# Minibinder edits against the HTH-type transcriptional regulator CymR

The target is the HTH-type transcriptional regulator CymR from Candidatus Cloacimonadota.

Target sequence: MAVSTKTEYALRALLELTGDGGGSLSAQTICARQNLPKKYVEHLLGAMKNAGIIESSQGSKGGYTLSRPSHKITLYDVMRAVDDSNHEMECGKSGPYCRGESCRLGGLFDEIATRQRRLLNSYTLAEIGKIYHGAT

Starting binder sequence: GKLSKKELLKIMKMLIELLEELLKISDGDVKEDVEFYMEMLEFYKEDVEKADDDGEGYYDEDEIMEVIKEIEDFIEEQIKELAQ

Predicted complex (target, then binder):
């Protein structure tokens, strides 16, 4: 399983919002610091706002802030918010060869999906920030 | 040095076609990068297509050209890998 580039861009943007004071940052400031394309990152920030990960405010002091502490935001939350296809494994329930309720492989795929979701939820933005910044 | 809307869309369409060809022969991390760049180009292409229709919306040509350059560099790197 790999983390997509759009998830990486989203994480880099969120990591700018972590830190002392939990200040508000504009998309322009975030993108300038991270060297990311502003319009596309605004799209990702919008997706994360719709998912409740960040909040925005308007006006001269407008910008983005985390909606909750960084230790309560997980890699799974970010991947799902930006629609990274790697956040979940799904089994189709129909098709010409699907056995439905008699499918013995469906249980295995459900267990794998559960373990993947659990793993992705075990990494918080706070922990990712420690790795990214190299701090303890 | 700015490009017309038509010229810009032609470049993005050509890059999408090249990425579609790379997609057919790629796997793993390369495939995921190809899929990401295709999604990113479709995003900007849609933005450019809408710029004149509503009398609203402007696109940032400099940003789009920077993204195009990154994608061209990626494609060139993949072509070099195939030539080896």
């Amino acid at each position: 399983m790999a983390v997509s580039t759009k998830t990486e861009y989203a994480l880099r943007a969120l990591l700018e919002l972590t830190g002392d004071g939990g200040g508000s940052l504009s998309a322009q400031t975030i993108c300038a610091r991270q060297n990311l394309p502003k319009k596309y990152v605004e799209h990702l920030l919008g997706a994360m706002k719709n998912a409740g990960i960040i909040e925005s405010s308007q006006g001269s002091k407008g910008g983005y802030t985390l909606s909750r502490p960084s230790h309560k935001i997980t890699l799974y939350d970010v991947m799902r918010a930006v629609d990274d296809s790697n956040h979940e494994m799904e089994c189709g329930k129909s098709g010409p060869y699907c056995r439905g309720e008699s499918c013995r492989l469906g249980g295995l795929f459900d267990e794998i999906a559960t373990r993947q979701r659990r793993l992705l939820n075990s990494y918080t933005l706070a922990e990712i920030g420690k790795i990214y910044h190299g701090a303890t | 040095g700015k490009l017309s809307k038509k010229e810009l869309l032609k470049i993005m369409k050509m890059l999408i076609e090249l990425l579609e060809e790379l997609l057919k022969i790629s796997d793993g991390d390369v495939k995921e990068d190809v899929e990401f760049y295709m999604e990113m180009l479709e995003f900007y292409k849609e933005d450019v297509e809408k710029a004149d229709d509503d009398g609203e919306g402007y696109y940032d040509e400099d940003e789009i050209m920077e993204v195009i350059k990154e994608i061209e560099d990626f494609i060139e790197e993949q072509i070099k890998e195939l030539a080896q």

All structures and effects on binding described here are computed predictions, with no laboratory measurement behind them.

## F36W and E39Q

The candidate carrying F36W and E39Q ranks far lower than the starting binder and has no reliable bound pose. In the starting design, Phe36 on binder helix 2 rests against the target's Thr5, Lys6, Tyr9 and Tyr40, while binder Glu39 forms a salt bridge with Lys6. Tryptophan may be too bulky, and glutamine removes the charge, but the two effects cannot be separated.

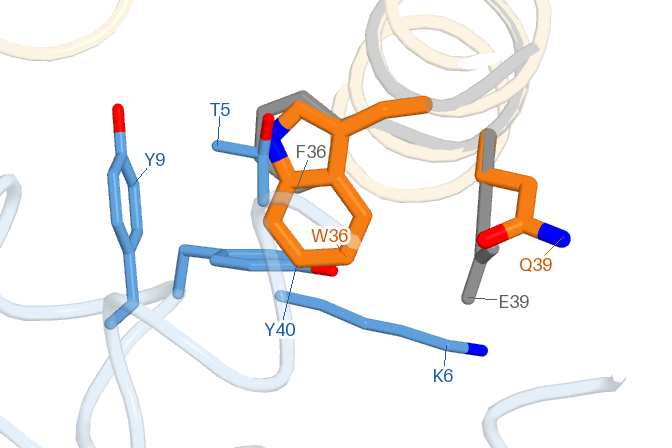
F36W and E39Q overlaid on the earlier pose, with old side chains in gray, new ones in orange and target Thr5, Lys6, Tyr9 and Tyr40 in blue. Each close-up shows one of several predicted models, with close polar atoms joined by dashes; the text goes by what most predictions agree on, which may be fewer bonds.

## D29R and M40L

With D29R and M40L, both on helix 2, the candidate ranks higher. Binder Asp29 has no lasting contact, whereas the longer arginine hydrogen-bonds to target Thr5. Binder Met40 touches the target's Pro37 and Tyr40, and leucine keeps only Tyr40. Elsewhere, binder Glu39 gains a hydrogen bond to target Tyr40, and binder Glu63 stops packing against target Lys39. Either edit could account for the gain, and both pass into the parent sequence, the best design so far.

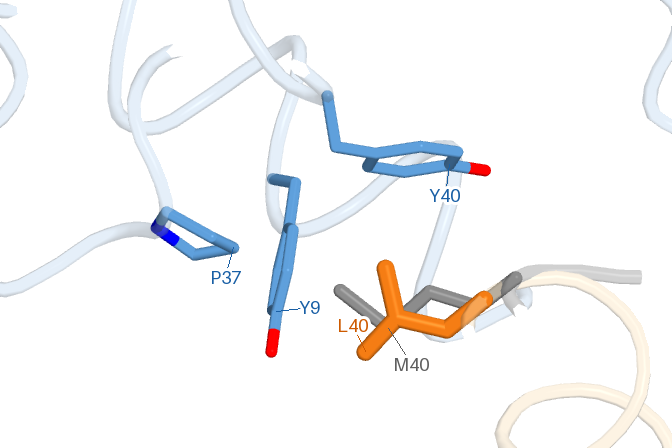
M40L beside target Tyr9, Pro37 and Tyr40.

## L40V and D47S

Pairing L40V with D47S gives a candidate that ranks far lower, with no dependable placement on the target. In the parent sequence, Leu40 lies against target Tyr40, and Asp47, further along helix 2, forms a salt bridge with target Lys39. Valine may fall short of the ring, and serine cannot supply the charge. Either loss could be responsible.

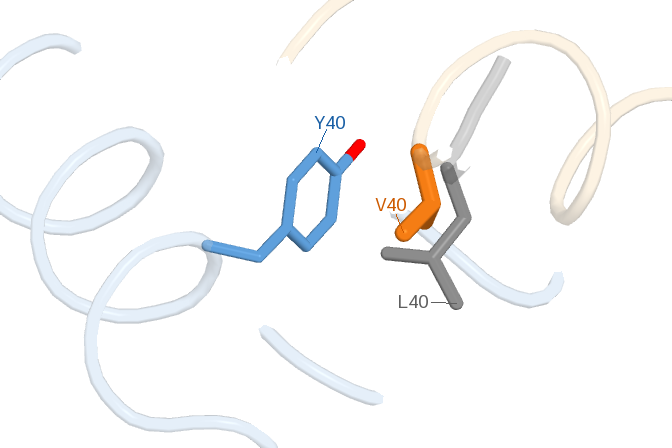
L40V beside target Tyr40.

## E32D and E46N

The edits E32D and E46N rank far lower together, and the binder's position becomes uncertain. On helix 2, Glu32 only grazes the target's Ala2, Val3 and Asn86, and Glu46 has no persistent contact, so the contacts do not explain the drop. Aspartate and asparagine both favor helices less than glutamate does, which may contribute.

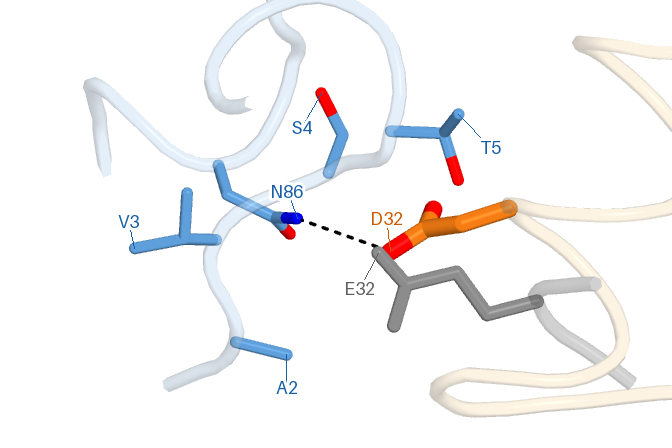
E32D near target Ala2, Val3, Ser4, Thr5 and Asn86.

## E63D

On its own, E63D ranks far lower and yields no trustworthy complex. Glu63, on binder helix 3, sits against the target's Pro37 and Lys38 and hydrogen-bonds to the backbone of Lys38 and Lys39, where a loop enters a helix. Backbone NH groups at the start of a helix are good partners for a carboxylate. Aspartate keeps the charge but is a carbon shorter, which suggests that reach matters here.

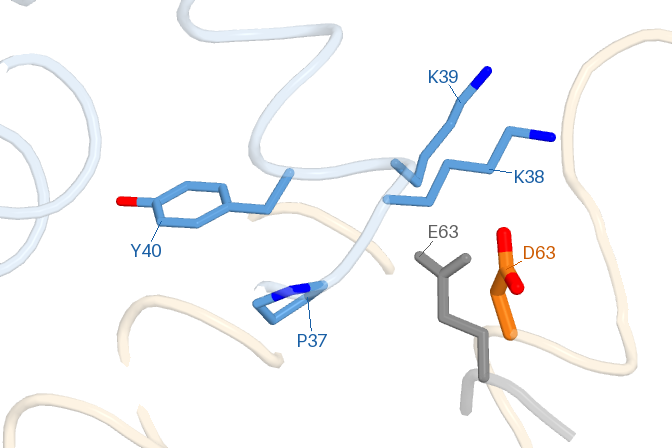
E63D beside target Pro37, Lys38, Lys39 and Tyr40.

## E32V and E63R

The candidate with E32V and E63R also ranks far lower than the parent sequence, with no settled pose. Arginine replaces the binder's hydrogen-bond acceptor at position 63 with a positive donor, near the target's Lys38 and Lys39. That is a plausible cause, although valine in place of the lightly engaged binder Glu32 may share the blame.

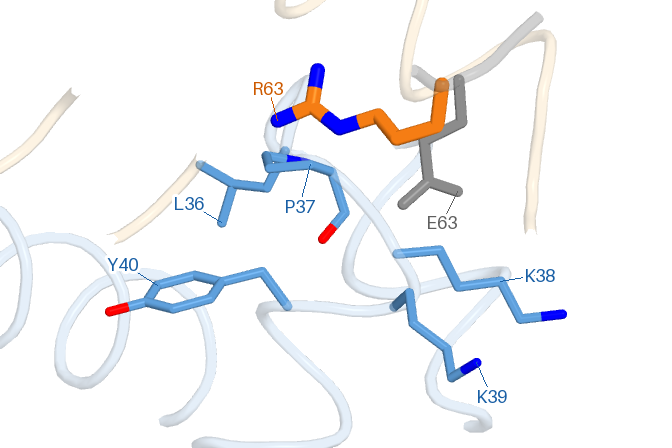
E63R overlaid on the earlier pose, near target Pro37, Lys38, Lys39 and Tyr40.

## R29N and F43Y

Combining R29N and F43Y ranks far lower and leaves the binding mode unresolved. In the parent sequence, Arg29 hydrogen-bonds to target Thr5, and Phe43 on helix 2 nestles against the target's Lys39, Tyr40 and His43. Asparagine shortens the first side chain, while tyrosine adds a polar hydroxyl to the second. This candidate cannot show which matters more.

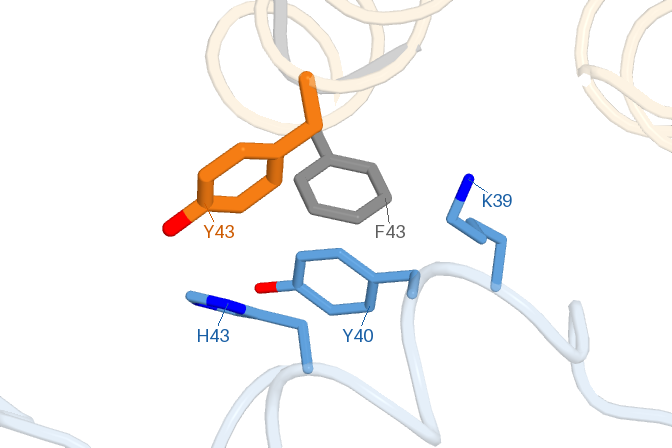
F43Y overlaid on the earlier pose, with target Lys39, Tyr40 and His43.

## E32D and F43T

E32D together with F43T ranks far lower, and no convincing bound structure emerges. Threonine is small and polar, and is unlikely to cover the surface that binder Phe43 covers on the target's Lys39, Tyr40 and His43. However, binder Asp32 has now appeared in two poorly ranked pairs, so the lost ring may not be the whole cause.

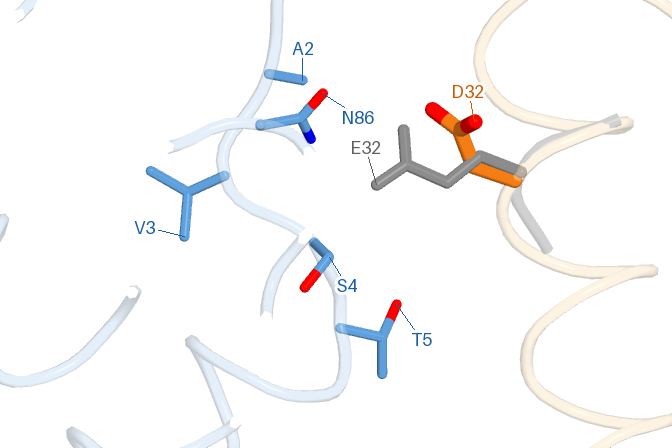
E32D overlaid on the earlier pose, near target Ala2, Val3, Ser4, Thr5 and Asn86.

## F36I and E39Q

With F36I and E39Q, the candidate ranks far lower and cannot be placed with confidence. Isoleucine stays hydrophobic but lacks the flat face that binder Phe36 offers the target's Tyr9 and Tyr40. Glutamine again removes the charge that binder Glu39 pairs with target Lys6. Since both candidates edited at position 36 so far include E39Q, the cause remains open.

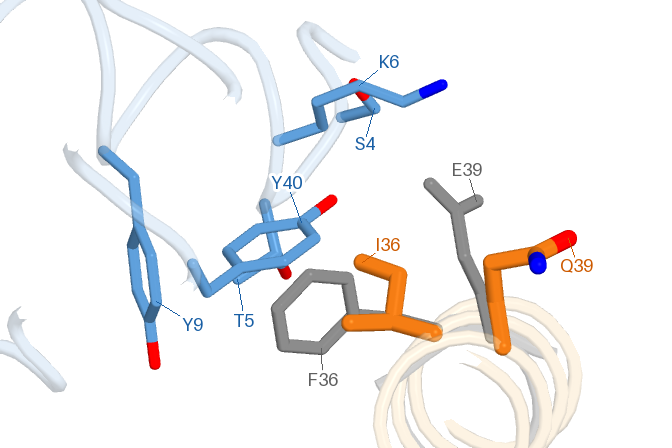
F36I and E39Q overlaid on the earlier pose, with target Thr5, Lys6, Tyr9 and Tyr40.

## E32N

The single edit E32N ranks about level with the parent sequence and is not kept. Binder Glu32 brushes the target's Ala2, Val3 and Asn86, while asparagine brushes only Asn86. Neither charge nor length seems essential here. Asparagine is also a weak helix former, so helix preference at this position is a doubtful explanation for the earlier drops.

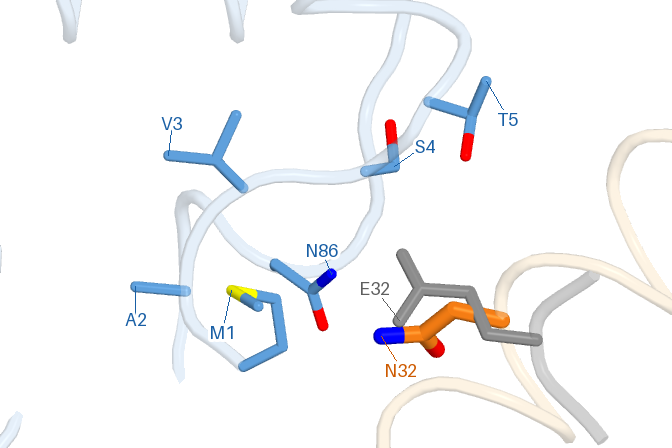
E32N near target Ala2, Val3, Ser4, Thr5 and Asn86.

## F36H

F36H alone ranks far lower, without a reliable pose. With binder Glu39 untouched, this isolates position 36. Histidine is aromatic, but smaller and more polar than phenylalanine. The patch formed by the target's Thr5, Lys6, Tyr9 and Tyr40 appears to need a nonpolar ring of phenylalanine's size, a reading that also fits the tryptophan and isoleucine candidates.

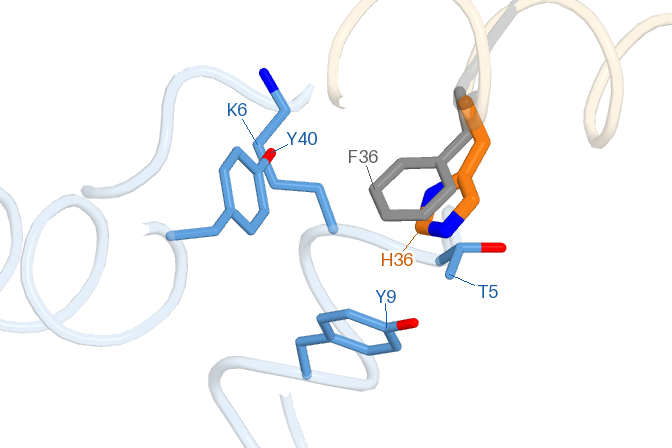
F36H overlaid on the earlier pose, with target Thr5, Lys6, Tyr9 and Tyr40.

## D33Q

The D33Q candidate ranks far higher. Asp33 on binder helix 2 hydrogen-bonds to target Thr5 in the starting design, but only skims it in the parent sequence. Glutamine makes a hydrogen bond there again. Its extra length and its amide, which can both donate and accept, probably suit the threonine better. D33Q joins D29R and M40L in the parent sequence, where Arg29 now hydrogen-bonds to the backbone of target Val3.

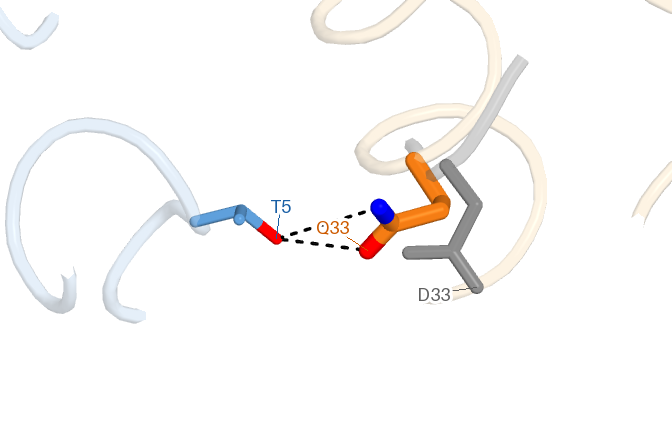
D33Q beside target Thr5.

## E70M

E70M leaves the ranking essentially unchanged and is not carried forward. Glutamate and methionine at this position on binder helix 3 both make only glancing contact with target Tyr9, so the added hydrophobicity probably has little surface to bury. Binder Glu32 gains a hydrogen bond to target Thr5, with no evident benefit.

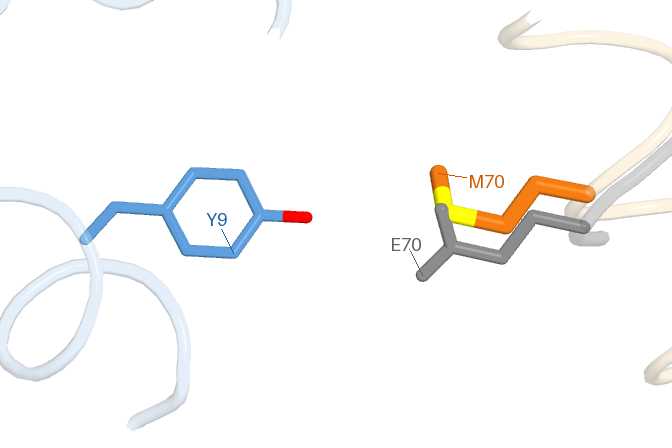
E70M near target Tyr9.

## D47E

With D47E, the candidate ranks about the same, and the parent sequence keeps aspartate. The salt bridge from binder Asp47 to target Lys39 gives way to simple packing of glutamate against that lysine. This particular bridge seems dispensable, at least when an acidic side chain stays nearby.

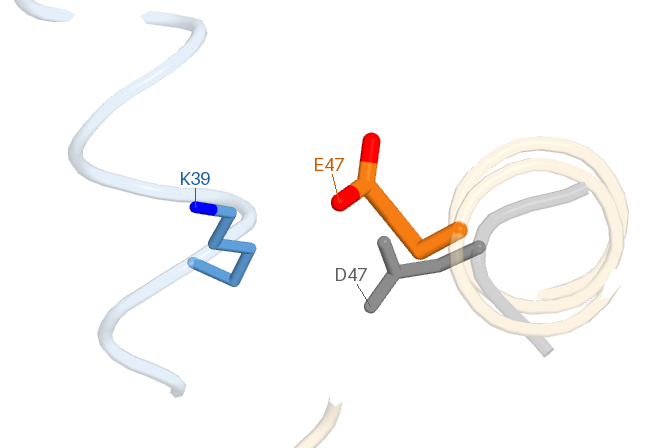
D47E beside target Lys39.

## E39A

The candidate bearing E39A ranks lower. Binder Glu39 forms a salt bridge with target Lys6 and a hydrogen bond with target Tyr40, and alanine keeps neither. A new hydrogen bond from binder Glu32 to target Thr5 does not compensate. The glutamate appears useful, though removing it costs less than F36H does against the earlier parent sequence.

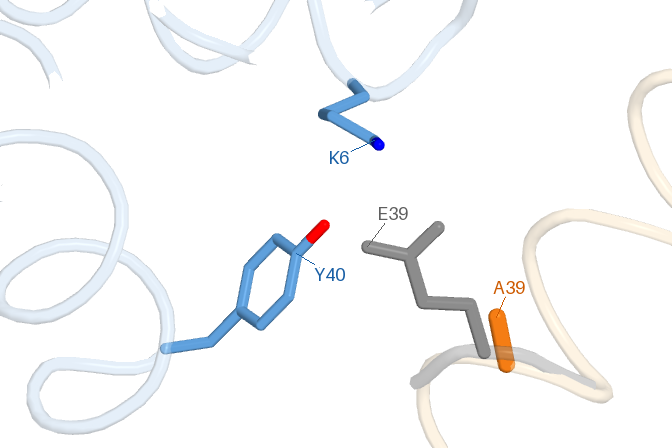
E39A near target Lys6 and Tyr40.

## R29M and L40M

Together, R29M and L40M rank lower. Methionine at binder position 29 loses the hydrogen bond to the backbone of target Val3, while binder Met40 still meets target Tyr40. Binder Glu39 and Tyr44 both lose their hydrogen bonds to that tyrosine. Tyr44 also comes away from target Lys39, which binder Glu63 now rests against. The interface seems to shift, but neither edit can be singled out.

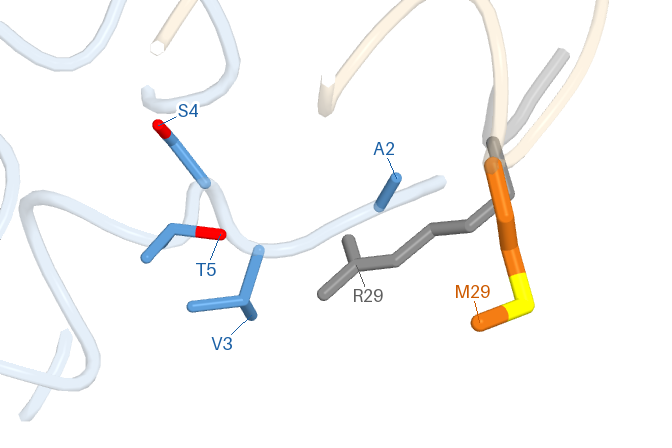
R29M near target Ala2, Val3, Ser4 and Thr5.

## R29F

R29F by itself ranks lower than the parent sequence. Phenylalanine cannot replace the hydrogen bond from binder Arg29 to the backbone of target Val3, and it finds no stable contact of its own. This loop near the target's N-terminus seems to favor a long hydrogen-bond donor, consistent with the aspartate, asparagine and methionine variants.

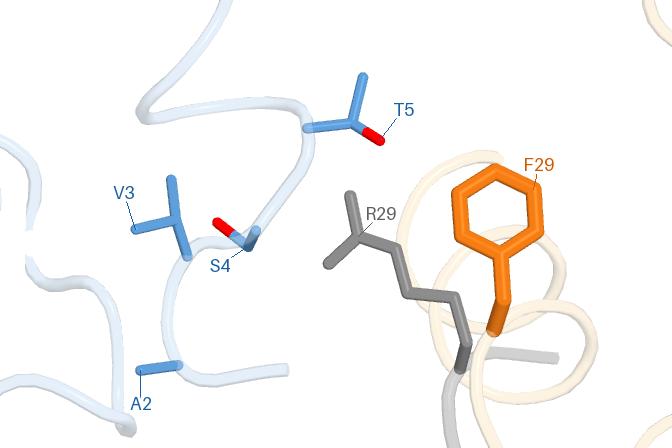
R29F near target Ala2, Val3, Ser4 and Thr5.

## F43Y

Tested alone, F43Y ranks far lower. Binder Tyr43 keeps the contacts with the target's Lys39, Tyr40 and His43 and even adds a hydrogen bond to the Lys39 backbone, while binder Arg29 loses its bond to target Val3. The local contacts do not explain so large a fall. Accommodating the hydroxyl may nudge helix 2 at the expense of its other end.

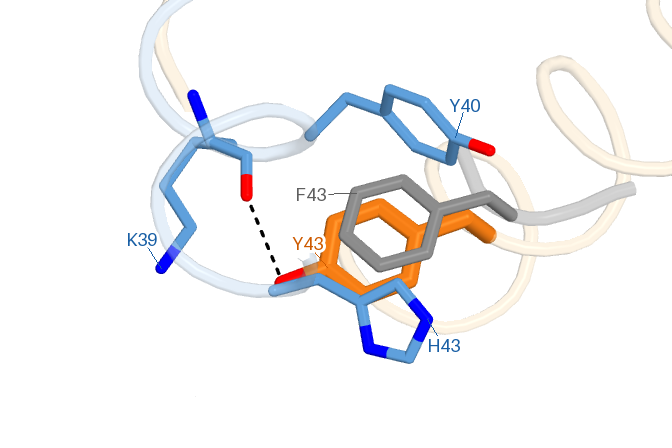
F43Y beside target Lys39, Tyr40 and His43.

## F36A and D47Q

The candidate with F36A and D47Q ranks far lower and has no credible pose. Alanine strips away the binder ring that lies against the target's Thr5, Lys6, Tyr9 and Tyr40, and glutamine removes the charge facing target Lys39. Given F36H, the missing ring is the likelier cause, though D47Q is never tested alone.

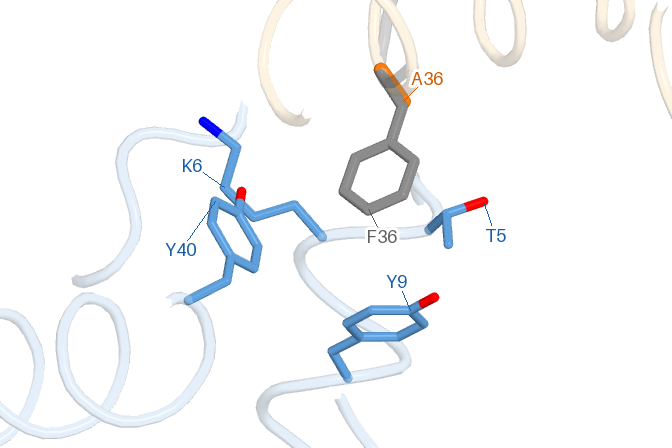
F36A overlaid on the earlier pose, with target Thr5, Lys6, Tyr9 and Tyr40.

## The final design

The best design carries D29R, D33Q and M40L. It ranks far higher than the starting binder, and its interface is predicted with confidence.

Final binder sequence: GKLSKKELLKIMKMLIELLEELLKISDGRVKEQVEFYMELLEFYKEDVEKADDDGEGYYDEDEIMEVIKEIEDFIEEQIKELAQ

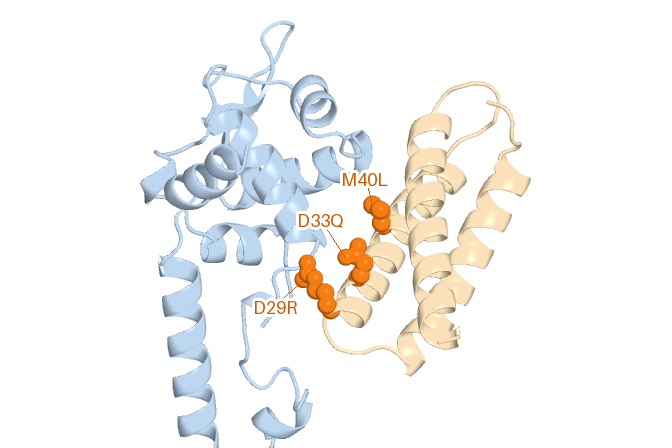
The final complex, with the target in pale blue, the binder in pale orange and the side chains changed by D29R, D33Q and M40L as orange spheres.

## What the predictions favor against CymR

The predictions favor a helix that presents nonpolar side chains around target Tyr40, with phenylalanine at binder positions 36 and 43 and leucine at 40. The case for leucine rests only on paired edits. Binder Tyr44, never edited, adds packing against the target's Pro37, Lys39 and Tyr40 and a hydrogen bond to the Tyr40 backbone.

Around this core, long polar side chains are preferred. On the binder, Gln33 reaches target Thr5 and gives the clearest gain, Arg29 reaches the backbone of target Val3, and Glu39 engages target Lys6 and Tyr40. From helix 3, Glu63 meets the backbone of target Lys38 and Lys39.

Binder position 47 accepts either acid and position 70 tolerates methionine. Position 32 tolerates asparagine in an earlier parent sequence, although in the final model Glu32 touches target Ser4 and hydrogen-bonds to target Asn86.

The predictions argue against making either phenylalanine more polar, shortening binder Glu63, trimming binder Glu39 to alanine or putting a hydrophobic residue at position 29. An added hydrogen bond is not enough to improve predicted binding, as F43Y shows.